The target is ribonuclease P protein component 2 from Methanobacterium, a subunit of the enzyme that trims the 5′ ends of precursor tRNAs. The binder is a 117-residue nanobody, numbered sequentially rather than by an antibody scheme.

Target sequence: MNQKLKILPPAMRDKKRYIAFELIFQGHMTREDVIDTIIEGSLYLYGACGTGKFDIWVVKLWKCGKNTSPHGNPDENYMRGIIRCRREEVDSVRAVLPTITRFRGKNVVFHTLGISGTIKSAIKNFIKL

Starting nanobody: QVQLVESGGGLVQSGDSLRLSCTASGRLDDFAIVGWYRQAPGKRRELVADILNESNPEYADSVKGRFTISRDNTKDTVYLQMNSLKPEDTAVYYCNAIYDDDNDDYWGKGTQVTVSS

Backbone model:
């Protein structure tokens, strides 16, 4: 467990950013599958050293059900989620998501919904449950 | 520094129920997310269940329908009700909490749950 630098003002501490995303996929994906897919994408794009700096953490996932829109593929399922990463790495981490296109031989799509400085703000503005 | 203390683990038989408790030394309301992870020998730590401060529980697929997370803010305690336990649920169970506006992850020491066949 990393020790927080408690003598500094909050603005000077190691702050995080929260990336809200939507995941469109076919079949079944567990939370562990989502985590692995994101980490593997980061490793492919940035390597172990790069990925280690990002401090990527899947904070929360919500299953949103099947695509029922008139224009959607009826075989598609939706999740929404929040990734935490270090503030200075947010652009690198969000660049990982569009590079992820396959899971177990089927297409997947990650859409970035937005970025926030707090978990509550990410949920309010982008998850909209 | 906030401390999380788990209790309620033990040895039970397949089909039994257990309730885990995690008590925070600070206010439970100050956390954005509280929940439970577990780790079996040779496996990585995985989410079992979590809950936002205003509700919205999340469950691992393997426990959905059998486990229920809840909280009691008057006791600063989060609970995990585990029904229909299986040998596959055998693990050390860890309480976890995340503040909204800082970077600290808080973890308990863990409590052992063992389910015999």
């Amino acid at each position: 467990m990393n020790q927080k630098l408690k003598i500094l003002p909050p603005a000077m501490r190691d702050k995080k950013r929260y990336i809200a995303f939507e995941l469109i996929f076919q079949g079944h994906m567990t939370r562990e599958d989502v985590i692995d897919t994101i980490i593997e994408g980061s490793l492919y794009l940035y390597g172990a050293c790069g990925t280690g700096k990002f401090d990527i953490w899947v904070v929360k996932l919500w299953k949103c059900g099947k695509n029922t829109s008139p224009h959607g593929n009826p075989d598609e399922n939706y999740m929404r989620g929040i990734i935490r990463c270090r503030r200075e790495e947010v652009d690198s981490v969000r660049a990982v998501l569009p590079t992820i296109t396959r899971f177990r031989g089927k297409n997947v799509v990650f859409h970035t919904l937005g970025i926030s400085g707090t978990i509550k703000s990410a949920i309010k503005n982008f998850i909209k449950l | 520094q906030v401390q999380l203390v788990e209790s309620g683990g033990g040895l039970v038989q397949s089909g039994d129920s257990l309730r885990l408790s995690c008590t925070a030394s600070g206010r439970l309301d100050d956390f954005a997310i509280v929940g439970w992870y577990r780790q079996a020998p040779g496996k990585r730590r995985e989410l079992v269940a979590d809950i936002l401060n205003e509700s919205n529980p999340e469950y691992a697929d393997s426990v959905k329908g059998r486990f229920t997370i809840s909280r009691d803010n008057t006791k600063d305690t989060v609970y995990l009700q585990m029904n229909s336990l299986k040998p596959e649920d055998t693990a050390v169970y860890y309480c976890n909490a995340i503040y909204d506006d800082d970077n600290d992850d808080y973890w308990g020491k863990g409590t052992q749950v063992t389910v015999s066949s």

The site on the target spans strand residues K16, Y18, W57, V59 to W62 and R84, helix residues I119, K120 and I123, and nearby loops. It mixes basic side chains with aromatic and aliphatic ones. All structures and binding effects here are predictions, not measurements, and may be mistaken. Each design mutates the nanobody and is compared with the parent, the best design so far.

## Design 1: CDR2 and CDR3

N56->F/D105->Q scores below the starting nanobody. N56 makes a backbone hydrogen bond to target K60, whereas F56 rests against target K128. Q105 gives up the salt bridge from D105 to target R84 and only grazes target W57. The pose shifts and several framework contacts disappear, so the cost cannot be assigned to either mutation.

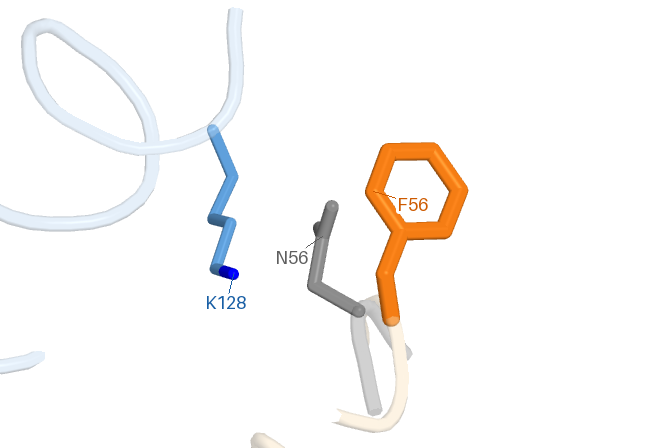
N56->F near target K128, with the old binder laid onto the new pose, the old side chain gray, the new one orange and target residues blue. Only one of the repeated predictions is pictured each time, with dashes for its possible hydrogen bonds; some don't hold up in repeat predictions, and the text doesn't count them.

## Design 2: CDR2

N56->Y/E58->D is disfavored by the calculation. Y56 keeps the backbone bond to target K60 and adds packing on target L129, while D58, like E58, only brushes target K60 and L61. Binder L52 loses its packing on K60, which may contribute, but the two mutations cannot be separated.

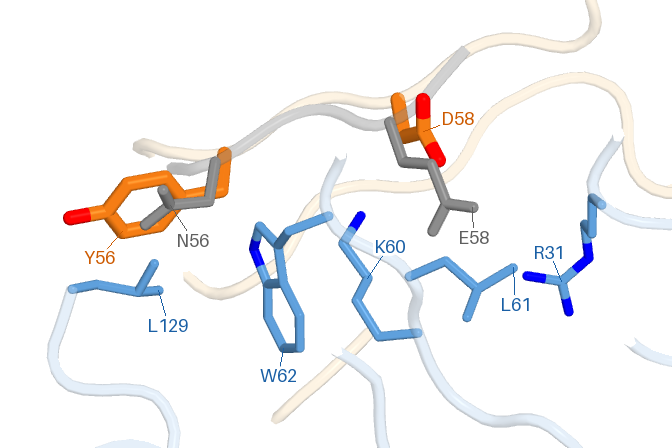
N56->Y/E58->D with target R31, K60, L61, W62 and L129.

## Design 3: CDR3

N103->A is predicted to stabilize the complex and becomes the parent. N103 lies against target K16, but A103 nestles among target Y18, W57 and R84 and hydrogen-bonds to Y18 through its backbone. In the shifted pose, the backbones of binder D29, D100 and D102 gain bonds to target K120, I119 and Y18, respectively, while binder R44 and L47 lose their framework contacts. A smaller side chain probably lets CDR3 settle closer to the target strands.

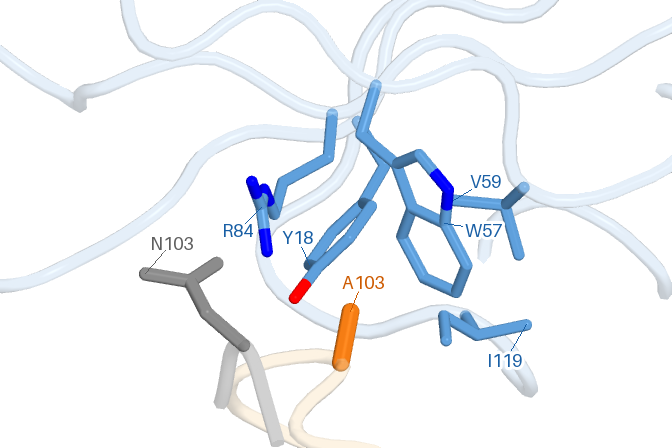
N103->A with target Y18, W57, V59, R84 and I119, the old binder laid onto the new pose.

## Design 4: CDR3

D100->E scores far below the parent. D100 packs on target T118 and K120 and accepts hydrogen bonds from the backbone of target I119 and K120. E100 retains the backbone-to-backbone bond with I119 but loses the side-chain bond to it and the T118 packing. The pose moves, and binder D102 and A103 release target Y18. With charge unchanged, the extra methylene seems to spoil the fit.

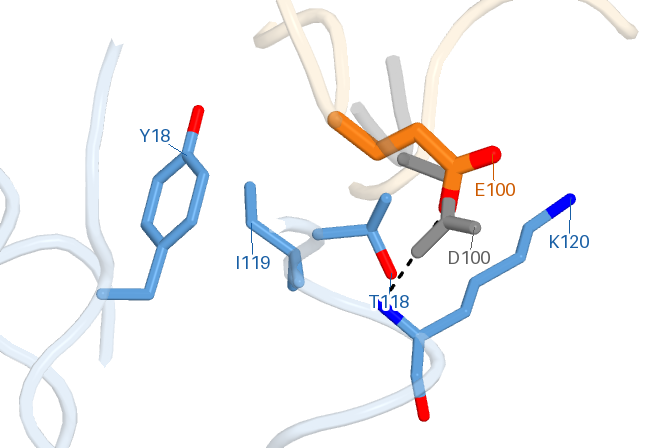
D100->E with target Y18, T118, I119 and K120.

## Design 5: CDR2

E58->L scores level with the parent and is not kept. In the parent's pose, E58 forms a salt bridge with target K60; L58 instead packs on target W62 and L129. Binder I33 and Y37 gain contacts, while D100 loses its backbone-to-backbone bond with target I119. The gains and losses appear to cancel.

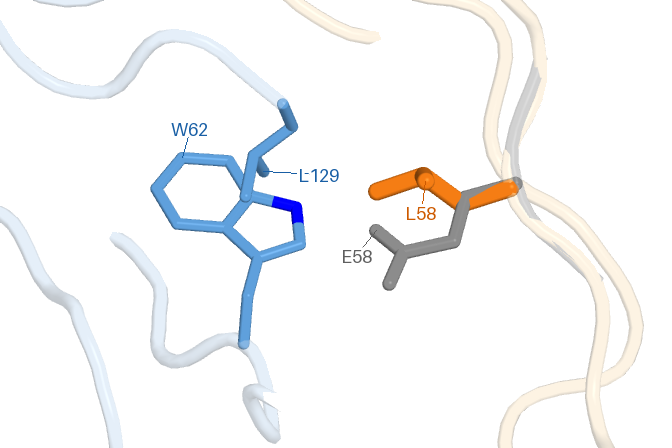
E58->L with target W62 and L129, the old binder laid onto the new pose.

## Design 6: CDR2 and CDR3

D50->Y/D101->N is predicted to destabilize the complex greatly. Y50 replaces a salt bridge to target K60 with packing on K60 and W62 and a hydrogen bond to W62. N101 preserves the backbone bond of D101 to target Y18. Binder E58 also loses its bridge to K60, and A103 leaves Y18. Removing two acids facing a basic site is a plausible cause, though neither mutation is isolated.

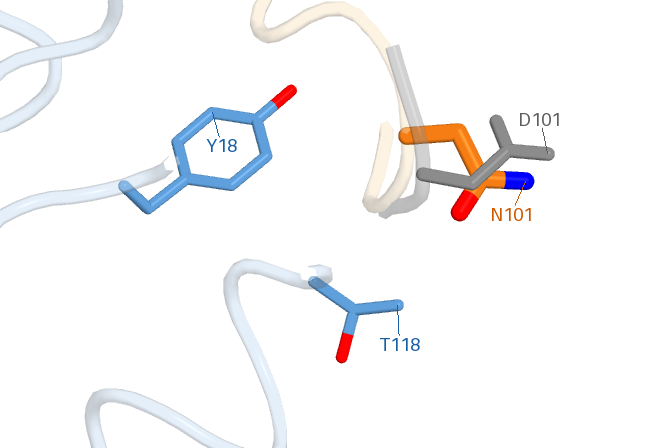
D101->N with target Y18 and T118.

## Design 7: CDR3

The calculation strongly disfavors D102->E. D102 bonds to target Y18 through its backbone, whereas E102 makes no lasting contact. Binder D101 and A103 lose their Y18 bonds too, and the pose shifts, restoring some of the starting framework contacts. Aspartate may support the loop shape that presents these backbone groups.

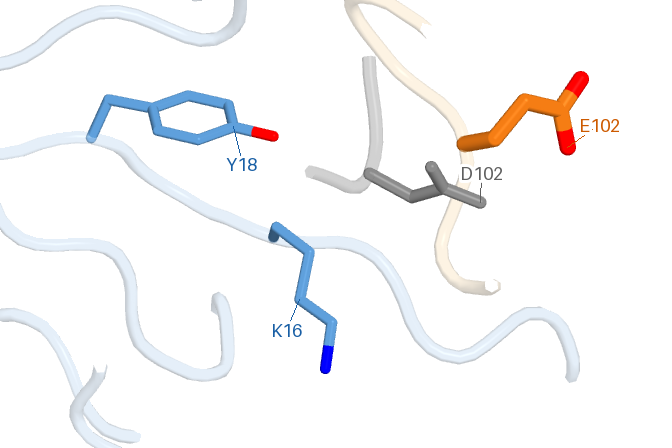
D102->E with target K16 and Y18.

## Design 8: CDR3

D105->Q scores above the parent and is carried forward. In this parent, D105 no longer pairs with target R84 and merely grazes target W57, whereas Q105 packs on that ring. A longer, neutral side chain likely suits the aromatic surface better. The same mutation appears in design 1, but there it accompanies N56->F and removes a salt bridge.

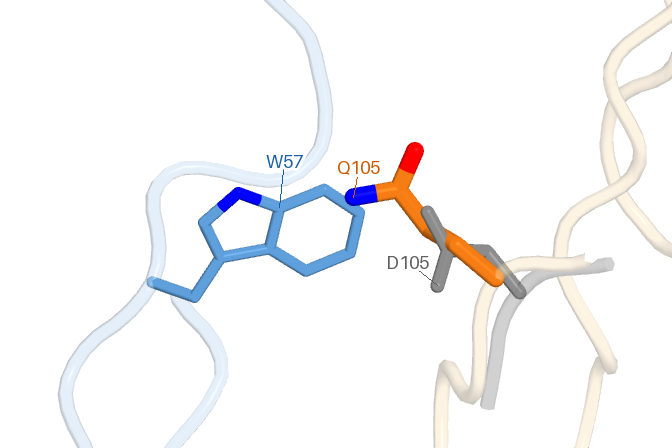
D105->Q with target W57.

## Design 9: CDR2

L52->F is neither favored nor disfavored, so the parent stays. L52 packs on target W62 and I123. F52 keeps I123 and exchanges W62 for target K120, K124 and L129. The larger side chain is accommodated, but its wider reach brings no predicted gain.

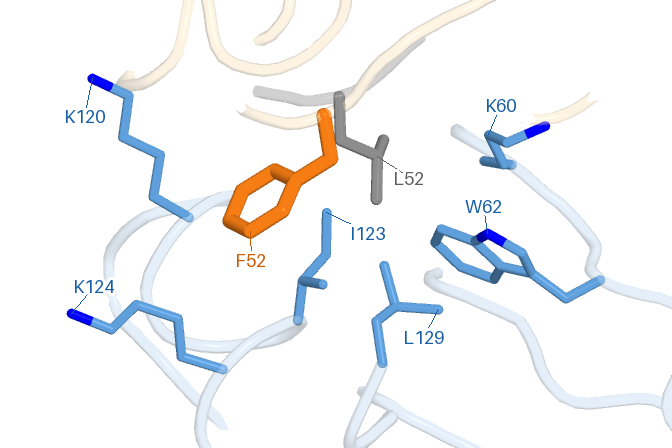
L52->F with target K60, W62, K120, I123, K124 and L129.

## Design 10: CDR3

D100->W/D101->S scores far below the parent. W100 lies against target K120 but makes none of the hydrogen bonds of D100. S101 loses the backbone bond to target Y18 and only skims target T118. The pose shifts, and binder D29 and A32 detach from target K120 and I119. The missing D100 bonds are a likely cause, although position 101 may share the cost.

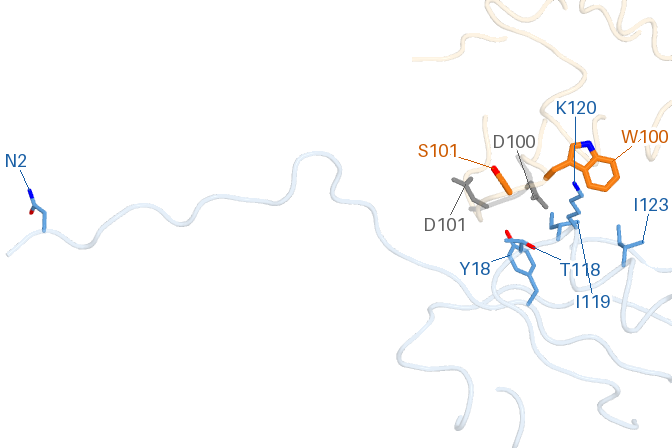
D100->W/D101->S with target N2, Y18, T118, I119, K120 and I123.

## Design 11: CDR2

E54->Q leaves the predicted stability about unchanged and is not adopted. Neither residue makes a persistent contact with the target, which probably explains why this charge matters little.

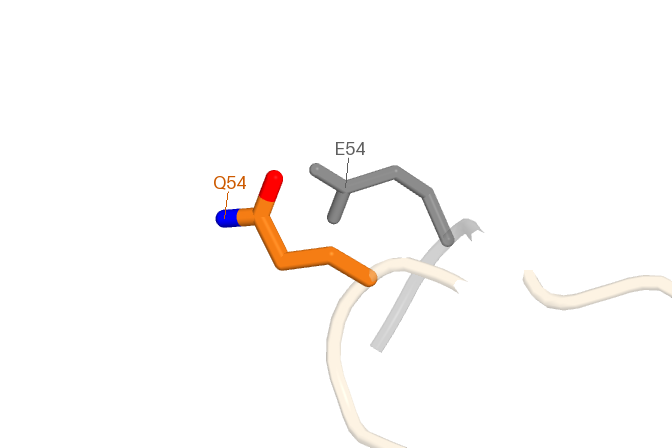
E54->Q, with no target residue close enough to draw.

## Design 12: CDR3

Y99->R/A103->G is favored by the calculation and becomes the parent. Y99 packs on and hydrogen-bonds to target M1 and N2, while R99 only brushes target I119. G103 sheds the packing of alanine but keeps the backbone bond to target Y18, and binder D102 gains a backbone bond to target R84. Glycine may let the loop adjust to reach R84, but neither mutation can be credited alone.

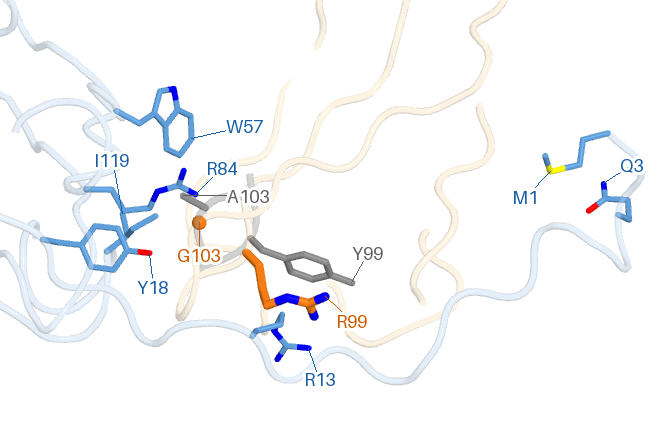
Y99->R/A103->G with target M1, Q3, R13, Y18, W57, R84 and I119.

## Design 13: CDR2

D50->E is predicted to destabilize the complex substantially. E50 keeps the salt bridge to target K60 and adds a hydrogen bond to target W62. However, the pose shifts, pulling binder I98 and Q105 off target W57 and N56 off target L129. Like the tyrosine in design 6, glutamate may be too large for this position.

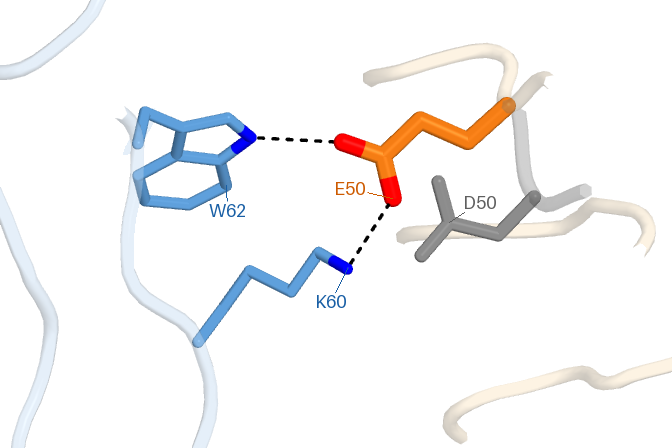
D50->E with target K60 and W62.

## Design 14: CDR3

D100->S scores far below the parent. The complex cannot be placed reliably, so no new contacts can be described. Serine is shorter and uncharged, and presumably cannot replace the carboxylate's hold on the backbone of target I119 and K120.

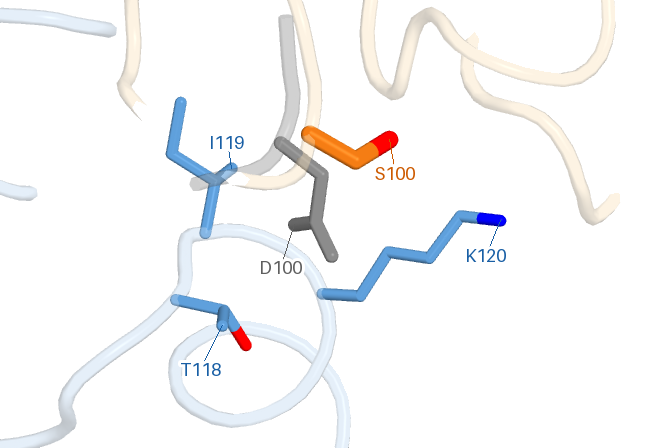
D100->S with target T118, I119 and K120.

## Design 15: CDR1

The calculation disfavors F31->Q/I33->V. F31 only grazes target K120 and Q31 makes no lasting contact, while V33 packs on target K60 as I33 does. These small local changes do not explain the result. The pose shifts, however, and binder D29, N56 and E58 lose interactions with target K120, L129 and K60, respectively.

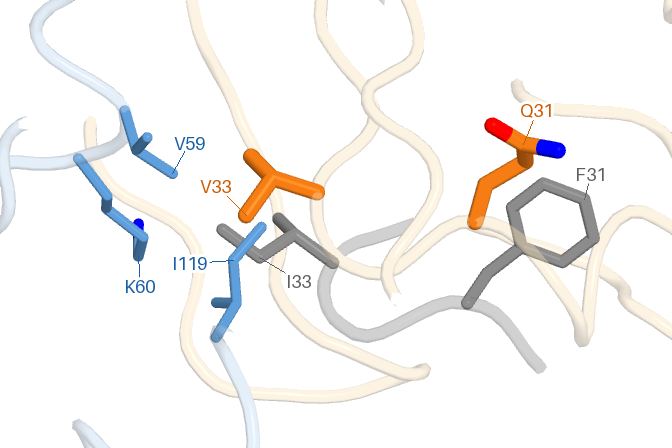
F31->Q/I33->V with target V59, K60 and I119.

## What the predictions favor

The best design is design 12, which carries Y99->R/N103->G/D105->Q relative to the start. It scores far above the starting nanobody, and its interface is predicted with confidence.

Final nanobody: QVQLVESGGGLVQSGDSLRLSCTASGRLDDFAIVGWYRQAPGKRRELVADILNESNPEYADSVKGRFTISRDNTKDTVYLQMNSLKPEDTAVYYCNAIRDDDGDQYWGKGTQVTVSS

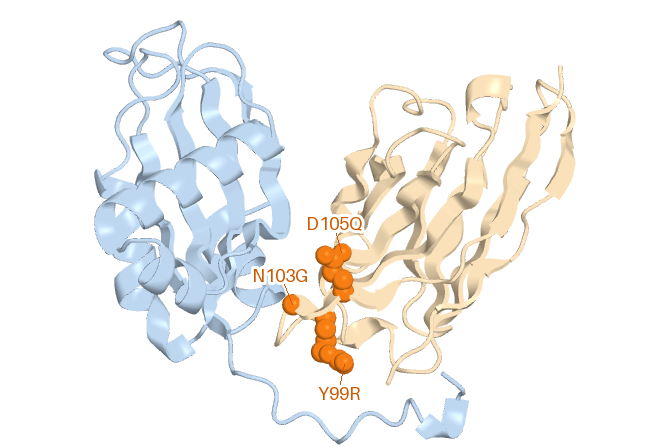
The final complex, with the target pale blue, the binder pale orange and side chains that differ from the start as orange spheres.

The predictions favor a CDR3 held close to the target by hydrogen bonds involving backbone groups. Binder D100 grips the backbone of target I119 and K120, and every replacement tried scores far lower. The backbone of binder residues 101 to 103 engages target Y18, with aspartate favored at 102 and a small residue at 103. A neutral glutamine at 105 suits target W57, alongside binder I98.

Binder acids meet the basic site: D29 pairs with target K120, D101 with R13, and D50 and E58 with K60. Binder positions 52 and 58 tolerate other hydrophobic side chains, and 54 tolerates loss of charge, all without predicted gain. The clearest change to avoid is lengthening the aspartates at 50, 100 or 102, where even glutamate shifts the pose and is strongly disfavored.